# Reshaping a nanobody against a Massilia nucleoside phosphorylase

The target was a pyrimidine/purine nucleoside phosphorylase from Massilia, or possibly one domain of it. The site lay mostly on β-strands and mixed aromatic side chains with polar and charged ones. All structures and binding outcomes here were computed, not measured.

Target sequence: MGNSQFDHVSVTKKANIYFDGKCISHNLVFPDQTRKTLGVIMPGTLTFGTDTPEVMEIVQGKCRARIGPDGEWKTYEGGQQFRVPGQSSFEIEVSEPVHYVCHFSNQ

Starting nanobody: EVQLVESGGGLVQAGESLRLSCAASGSIFGVLQEGWYRQPPGKQREGVAAIASFGRTLYAESVKGRFAISKANAKNTVYLQMNSLRPEDTAVYYCKVDTTEDDYWGQGTQVTVSS

Structure prediction before any mutation:
Amino acid sequence: MGNSQFDHVSVTKKANIYFDGKCISHNLVFPDQTRKTLGVIMPGTLTFGTDTPEVMEIVQGKCRARIGPDGEWKTYEGGQQFRVPGQSSFEIEVSEPVHYVCHFSNQ
Amino acid sequence: EVQLVESGGGLVQAGESLRLSCAASGSIFGVLQEGWYRQPPGKQREGVAAIASFGRTLYAESVKGRFAISKANAKNTVYLQMNSLRPEDTAVYYCKVDTTEDDYWGQGTQVTVSS
Repeated sequence: MGNSQFDHVSVTKKANIYFDGKCISHNLVFPDQTRKTLGVIMPGTLTFGTDTPEVMEIVQGKCRARIGPDGEWKTYEGGQQFRVPGQSSFEIEVSEPVHYVCHFSNQ
Repeated sequence: EVQLVESGGGLVQAGESLRLSCAASGSIFGVLQEGWYRQPPGKQREGVAAIASFGRTLYAESVKGRFAISKANAKNTVYLQMNSLRPEDTAVYYCKVDTTEDDYWGQGTQVTVSS
């Protein structure tokens, strides 16, 4: 598991606010141009489509997720993560507010 | 000033499809997300679909699998493909573009789905 904070990162001050606040995030850009988002998903179910591969790191909270519409549901809590292929999707069902980092692959 | 203009709304039967378009009148810089909201009769506006930063897409639970959002950057246009329409999809549909500096809303286009 990583550190509880990031250092030396550019943060876009305006948040991404999705669907009436069900998901809120900030864009992060690192010195090496690596891109991540730091966010919160409130209780509910959302479906995310991916362009490039992603890793969803669950910092705190409780959820279950599946990759694609035919994937098996798996439960995740703080300290766990799951990988999503590019050009795919994942569904996430949040029962306790999820604090997350999404790691995007470089193209 | 940039303006967003929606088109493609109309009256259709349940089970049919519509494709909404949202064209920007000029270049938009610093885009964080682009998407579609809708306001059903007598209800509050709700999010439908969005293209977020770094290529991510999001869909409301009620439309997943039926609606698809996409964009054509060369035309400054965002699309919402709406398949398998239901009467509960009846609403005014609004395009929204969020940037680092400001948010832009379209004026809305009516979609009516009869049973």

Numbering runs sequentially along each chain and follows no antibody scheme. At the start, the nanobody's CDR2 lay across the target's Tyr18, Phe19, Phe48 and Phe104, while CDR1 and CDR3 met the target's Lys14. Each mutant was built on, and compared with, the best design so far, called the baseline.

## 1. Glycine 55 to glutamate, leucine 58 to aspartate

Our model estimated that these CDR2 swaps greatly diminished binding. Gly55 had only grazed the target, whereas Glu55 pressed a negative charge against the target's Asp51. Leu58 had nestled among the target's Tyr18, Phe19 and Phe48; aspartate gained a hydrogen bond to the Phe19 backbone but lost Phe48. Charge repulsion and a carboxylate in a greasy patch were both plausible costs.

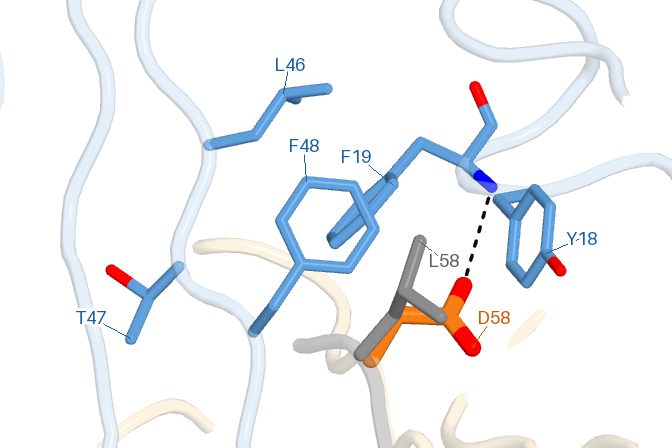
Leucine 58 to aspartate near the target's Tyr18, Phe19 and Phe48, with the old side chain gray, the new one orange and target residues blue. Throughout, dashed lines are the polar contacts of just the one model drawn; the discussion ignores those that don't recur across predictions.

## 2. Phenylalanine 54 to asparagine, leucine 58 to phenylalanine

The predicted consequence of this CDR2 pair was weakened binding. Phe54 had spread over the target's Asn27, Arg35, Thr37 and Phe104, but the small, polar asparagine reached only Phe104. Phe58, although larger than leucine, lost the target's Phe48, suggesting that shape mattered as well as hydrophobicity. The nanobody's Ser53 also lost its hydrogen bond to Asn27.

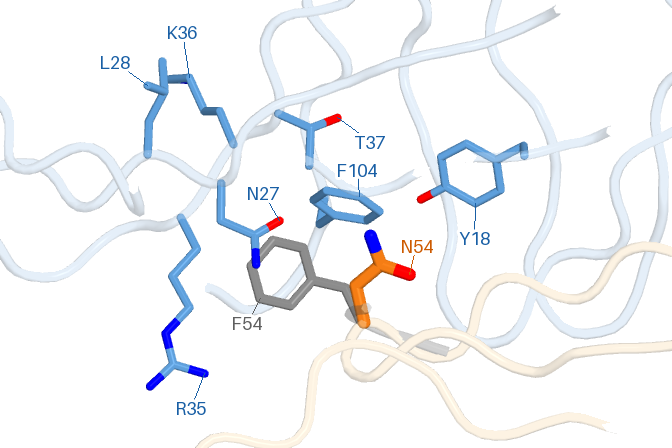
Phenylalanine 54 to asparagine beside the target's Asn27, Arg35, Thr37 and Phe104.

## 3. Arginine 56 to leucine, aspartate 98 to glycine

After these swaps in CDR2 and CDR3, predicted affinity was higher, and the mutant became the baseline. Arg56 had formed a salt bridge with the target's Glu54 and touched Phe48 and Cys102. Leucine gave up the bridge and lay against Phe48 and Thr50. Position 98 only brushed the target's Lys14 either way. Elsewhere, the nanobody's Ala50 reached Tyr18 and its Ser53 hydrogen-bonded to Asn16. The loops may have settled better, though neither swap could be credited alone.

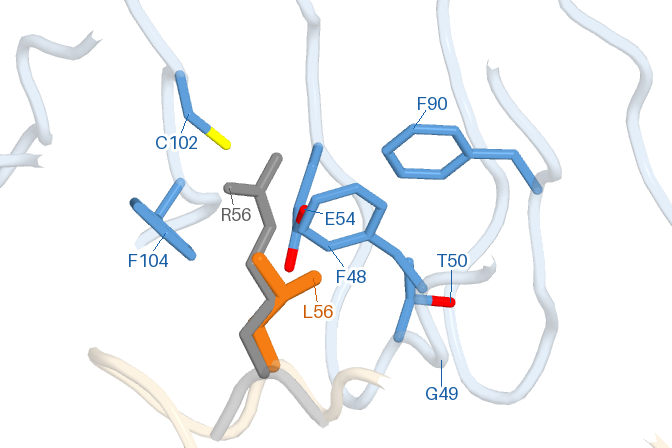
Arginine 56 to leucine near the target's Phe48, Thr50, Glu54 and Cys102.

## 4. Phenylalanine 54 to leucine, aspartate 102 to glycine

The model estimated that this pair sharply reduced binding. In CDR2, Leu54 kept the target's Arg35 and Phe104 but lost Asn27 and Thr37, and neighboring Ser53 let go of Asn16. In CDR3, Gly102 retained the backbone hydrogen bond to the target's Lys14. The visible damage pointed to losing the broad, flat ring, although glycine could also have loosened CDR3.

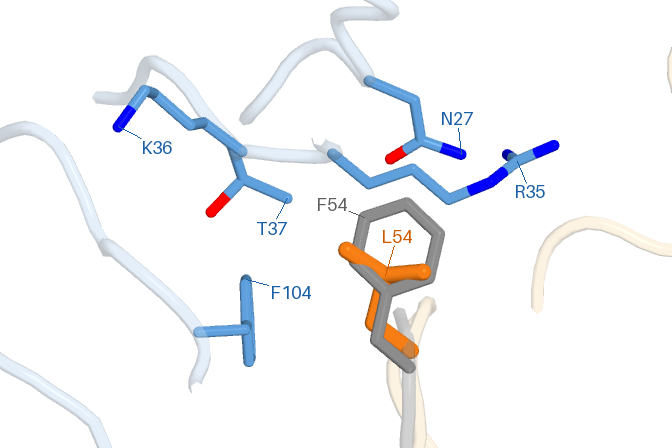
Phenylalanine 54 to leucine beside the target's Asn27, Arg35, Thr37 and Phe104.

## 5. Alanine 50 to lysine, alanine 52 to threonine

The computed consequence of these CDR2 swaps was much weaker binding. Both alanines had rested against the target's Tyr18, and the mutant could not be placed reliably, so no new contacts could be read. A long, charged lysine or a branched threonine may simply not have fitted so close to the ring.

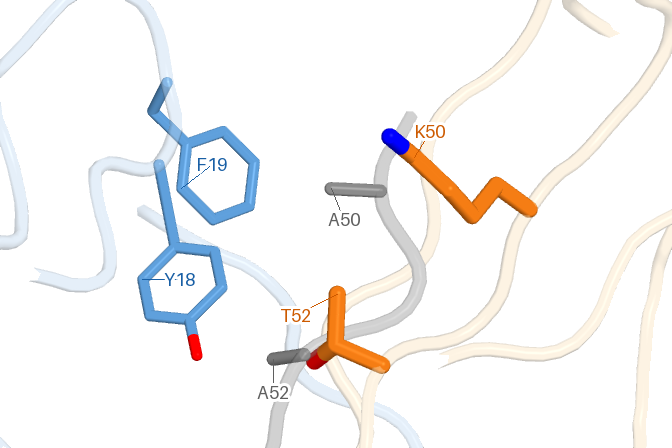
Alanine 50 to lysine and alanine 52 to threonine, shown with the target's Tyr18 and Phe19.

## 6. Leucine 56 to glutamine, aspartate 103 to tyrosine

With these swaps, predicted affinity rose, and both were carried into a new baseline. In CDR2, Gln56 kept leucine's contact with the target's Phe48, traded Thr50 for Phe104 and hydrogen-bonded to Glu54. A neutral amide on a flexible stem seemed suited to this partly aromatic, partly acidic spot. In CDR3, Tyr103 replaced a salt bridge to the target's Lys14 with packing against it.

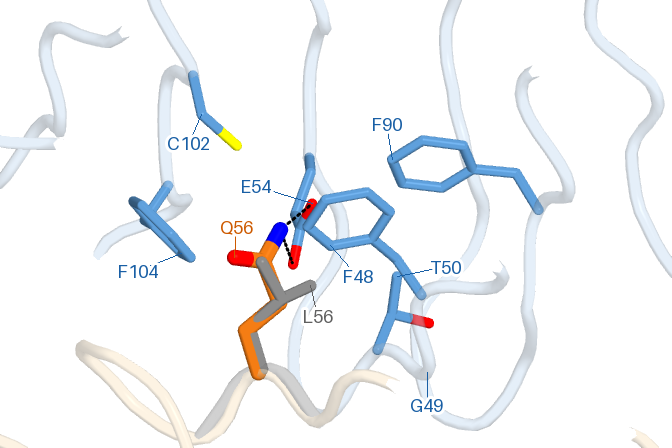
Leucine 56 to glutamine near the target's Phe48, Glu54 and Phe104.

## 7. Serine 53 to methionine, glutamine 56 to arginine

Our model estimated that these CDR2 swaps diminished binding. Ser53 had hydrogen-bonded to the target's Asn16 and Asn27; methionine instead lay against Asn27, Arg35, Lys36 and Phe104. Arg56 restored the salt bridge to the target's Glu54, but the nanobody's Phe54 lost Asn27 and Thr37, and its Ala52 left Tyr18. Methionine may have intruded on the surface that Phe54 had occupied.

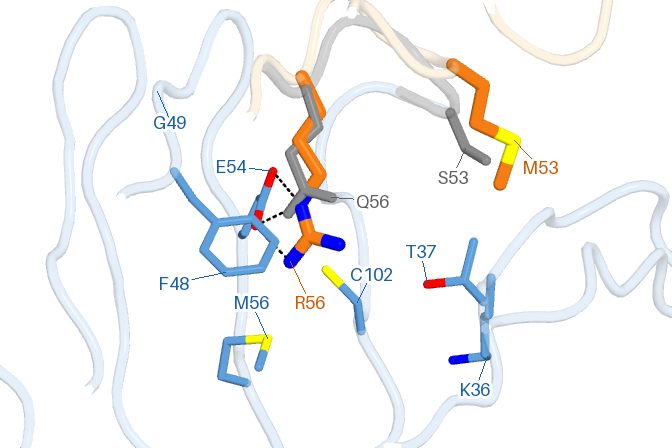
Glutamine 56 to arginine and serine 53 to methionine, with the target's Lys36, Thr37, Phe48 and Glu54.

## 8. Leucine 32 to lysine, tyrosine 59 to tryptophan

The predicted result of this pair was weakened binding. In CDR1, Leu32 had touched the target's Thr12 and Lys14, whereas lysine found no stable partner, perhaps repelled by Lys14. In CDR2, Trp59 preserved the main-chain hydrogen bond with the target's Thr47 and added packing there. However, the nanobody's Ala50 lost Tyr18 and its Gln56 lost Phe48.

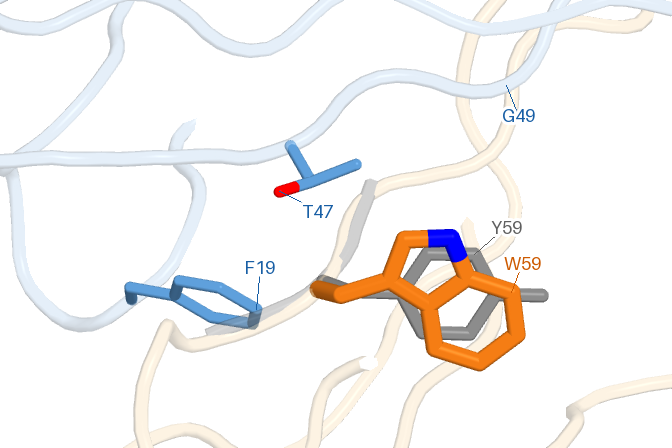
Tyrosine 59 to tryptophan near the target's Phe19, Thr47 and Gly49.

## 9. Serine 53 to threonine, leucine 58 to isoleucine

After these CDR2 swaps, predicted affinity was about the same, and the baseline stayed. Thr53 kept the hydrogen bond to the target's Asn27, lost that to Asn16 and gained a backbone bond to Tyr18. Ile58 met the same target residues as leucine had: Tyr18, Phe19, Leu46 and Phe48. Both swaps conserved the local chemistry, and gains and losses appeared to balance.

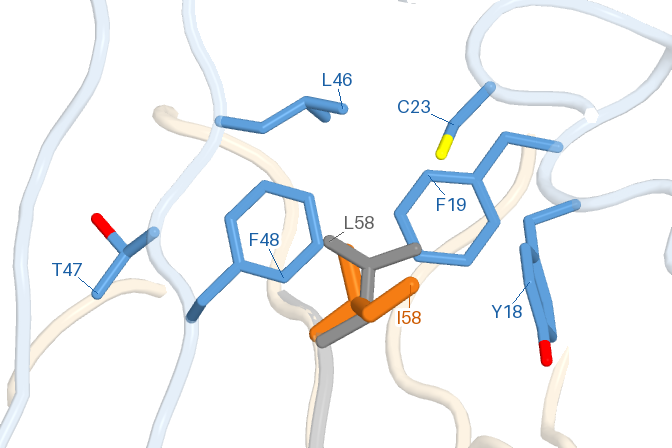
Leucine 58 to isoleucine among the target's Tyr18, Phe19, Leu46 and Phe48.

## 10. Glutamine 33 to asparagine, leucine 58 to isoleucine

The model estimated that this combination boosted binding, and it became the baseline. In CDR1, Gln33 had hydrogen-bonded to the backbone of the target's Ile17; the shorter asparagine bonded to Asn16 instead, while staying against Tyr18. Ile58 again kept leucine's partners, and the nanobody's Ala50 gained Phe19. Comparison with the previous mutant hinted that Asn33 helped, but that mutant also differed at position 53.

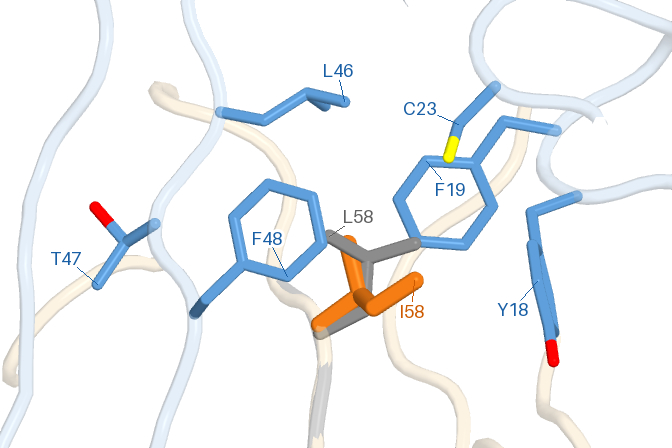
Leucine 58 to isoleucine, in the Asn33 mutant, with the target's Tyr18, Phe19, Leu46 and Phe48.

## 11. Asparagine 33 to serine, threonine 99 to valine

The computed consequence of these swaps was greatly weakened binding. Ser33 lost the hydrogen bond to the target's Asn16 and only skimmed Tyr18, while neighboring Leu32 left Thr12. In CDR3, Val99 kept the backbone bond to the target's Lys14. The likeliest reading was that serine was too short to hold CDR1 in place.

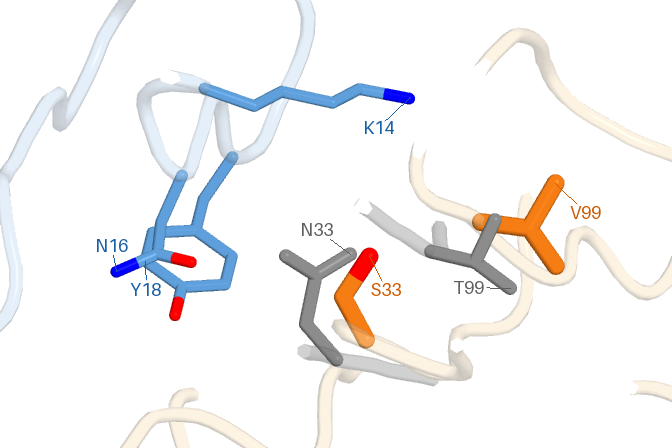
Asparagine 33 to serine and threonine 99 to valine, with the target's Lys14, Asn16 and Tyr18.

## 12. Leucine 32 to alanine, asparagine 33 to arginine

After these CDR1 swaps, predicted affinity was far lower. Leu32 had touched the target's Thr12, and Asn33 had engaged Asn16 and Tyr18, but the mutant gave no trustworthy binding arrangement. Alanine offered less packing surface, and arginine may have been too long or too positive near the target's Lys14; both explanations remained conjecture.

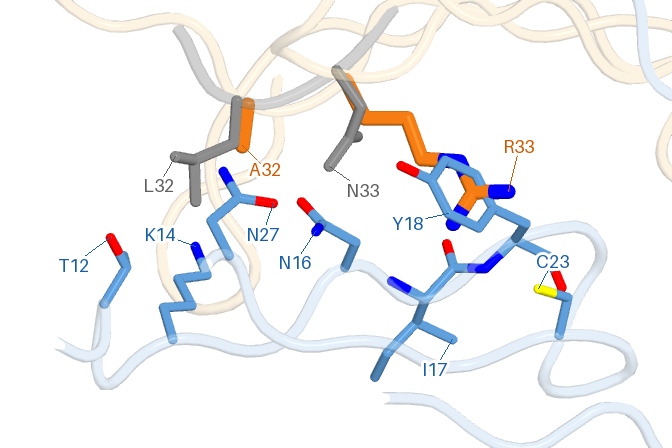
Leucine 32 to alanine and asparagine 33 to arginine, laid onto the earlier design's pose near the target's Thr12, Lys14, Asn16 and Tyr18.

## 13. Leucine 32 to valine, isoleucine 58 to valine

Our model estimated that these swaps severely diminished binding. Val32 lost the target's Thr12 and only brushed Asn16 and Asn27. Val58 kept Phe19, Leu46 and Phe48 but no longer reached Tyr18. The nanobody's Asn33 also left Tyr18, and its framework Tyr37 lost the packing and hydrogen bond it had made with Phe19. Shortening these side chains seemed to loosen the grip around both rings.

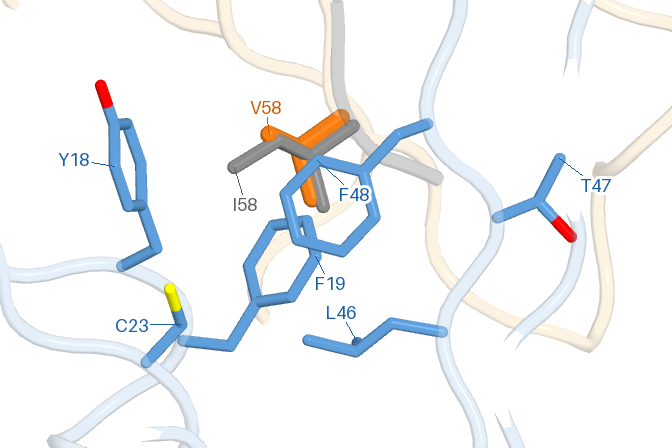
Isoleucine 58 to valine among the target's Tyr18, Phe19, Leu46 and Phe48.

## 14. Leucine 32 to glutamine, tyrosine 103 to aspartate

The predicted consequence of this pair was roughly preserved binding, so the baseline stood. Gln32 exchanged packing against the target's Thr12 for hydrogen bonds to the Lys14 backbone and Asn27. Asp103 traded tyrosine's packing for the original salt bridge to Lys14. This edge seemed to accept polar or nonpolar contacts, although one swap could have masked the other.

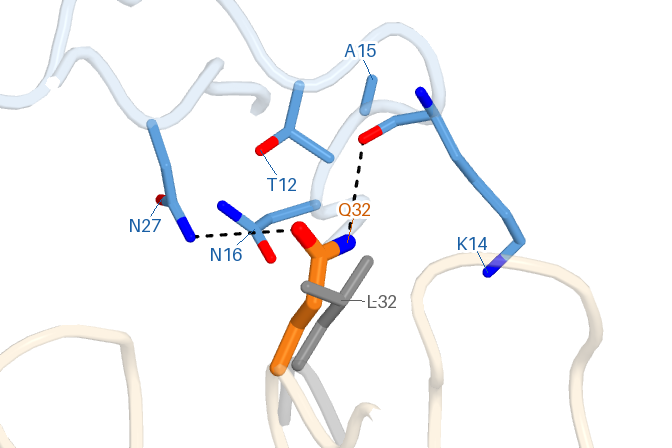
Leucine 32 to glutamine near the target's Thr12, Lys14 and Asn27.

## 15. Isoleucine 51 to lysine, isoleucine 58 to leucine

With these CDR2 swaps, predicted affinity was much lower. Ile51 had only skirted the target's Tyr18, and lysine made no lasting contact. Leu58 exchanged the target's Leu46 for Cys23, and the nanobody's Tyr37 and Ala50 both lost Phe19. Since earlier baselines had tolerated Leu58, suspicion fell on Lys51. That position usually faces into a nanobody's core, where a charge could distort the loop.

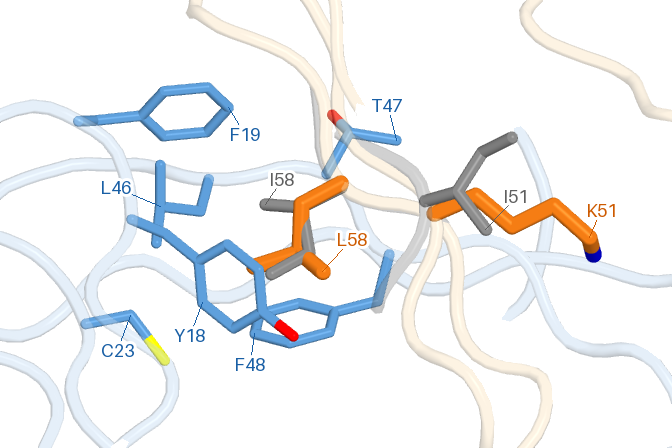
Isoleucine 58 to leucine and isoleucine 51 to lysine, with the target's Tyr18, Phe19, Cys23 and Leu46.

## 16. Serine 53 to glutamate, glutamine 56 to asparagine

The model estimated that this CDR2 pair reduced binding. Glu53 kept a hydrogen bond to the target's Asn27 but not to Asn16. Asn56 still touched the target's Phe104 but, apparently too short, lost Phe48 and the bond to Glu54. The nanobody's Ala50 and Ala52 also slipped off Phe19 and Tyr18, respectively.

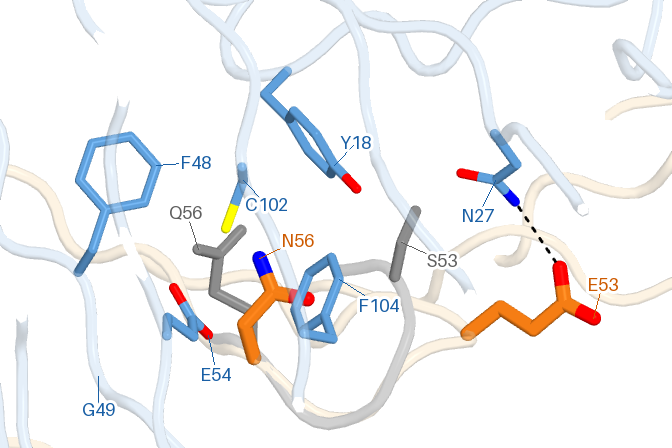
Glutamine 56 to asparagine and serine 53 to glutamate, with the target's Asn27, Phe48, Glu54 and Phe104.

## 17. Alanine 50 to methionine, phenylalanine 54 to tryptophan

The computed consequence of these CDR2 swaps was much weaker binding. Met50 touched the target's Tyr18 and Phe19 as alanine had, but the nanobody's Tyr37 lost its hold on Phe19, perhaps crowded out. Trp54 kept the target's Asn27, Thr37 and Phe104 while losing Arg35 and Lys36, and neighboring Ser53 lost Asn16. Extra bulk seemed only to displace existing contacts.

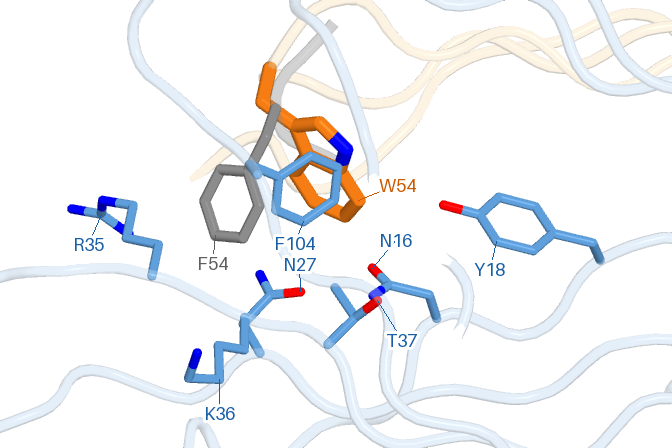
Phenylalanine 54 to tryptophan beside the target's Asn27, Arg35, Lys36, Thr37 and Phe104.

## The best design

Mutant 10 was the best overall, with a confidently modelled interface and far better predicted binding than the start. It carried glutamine 33 to asparagine, arginine 56 to glutamine, leucine 58 to isoleucine, aspartate 98 to glycine and aspartate 103 to tyrosine.

Final nanobody: EVQLVESGGGLVQAGESLRLSCAASGSIFGVLNEGWYRQPPGKQREGVAAIASFGQTIYAESVKGRFAISKANAKNTVYLQMNSLRPEDTAVYYCKVGTTEDYYWGQGTQVTVSS

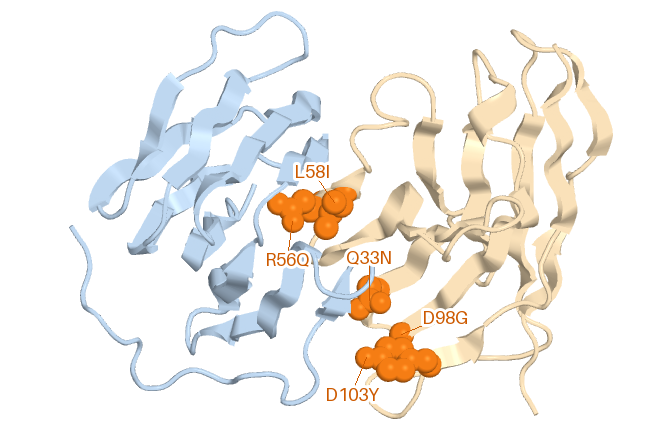
The final complex, with the target pale blue, the nanobody pale orange and side chains that differ from the start as orange spheres.

## What this target wants

Because swaps came in pairs, each positional preference was an inference. The predictions favored a close fit around the target's Tyr18 and Phe19, made by the nanobody's small Ala50 and Ala52, its framework Tyr37, and isoleucine or leucine at 58, which also reached Phe48. Phenylalanine suited position 54, spanning the target's Asn27, Arg35, Thr37 and Phe104; mutants with smaller or larger residues there all fared worse.

For polar contacts, the predictions favored asparagine at 33 facing the target's Asn16, a small hydroxyl side chain at 53 facing Asn27, and glutamine at 56 reaching Glu54. The nanobody's Thr57 and Tyr59 paired through their backbones with the target's Gly49 and Thr47, while the CDR3 backbone held Lys14. Nearby, leucine or glutamine at 32 and tyrosine or aspartate at 103 appeared workable.

The predictions disfavored bulk at nanobody positions 50, 52 and 53, a charge at 51 or 58, and shortened side chains at 32, 33, 56 and 58. They also argued against placing like charges beside the target's Asp51 or Lys14, and against valuing a salt bridge above the fit around it.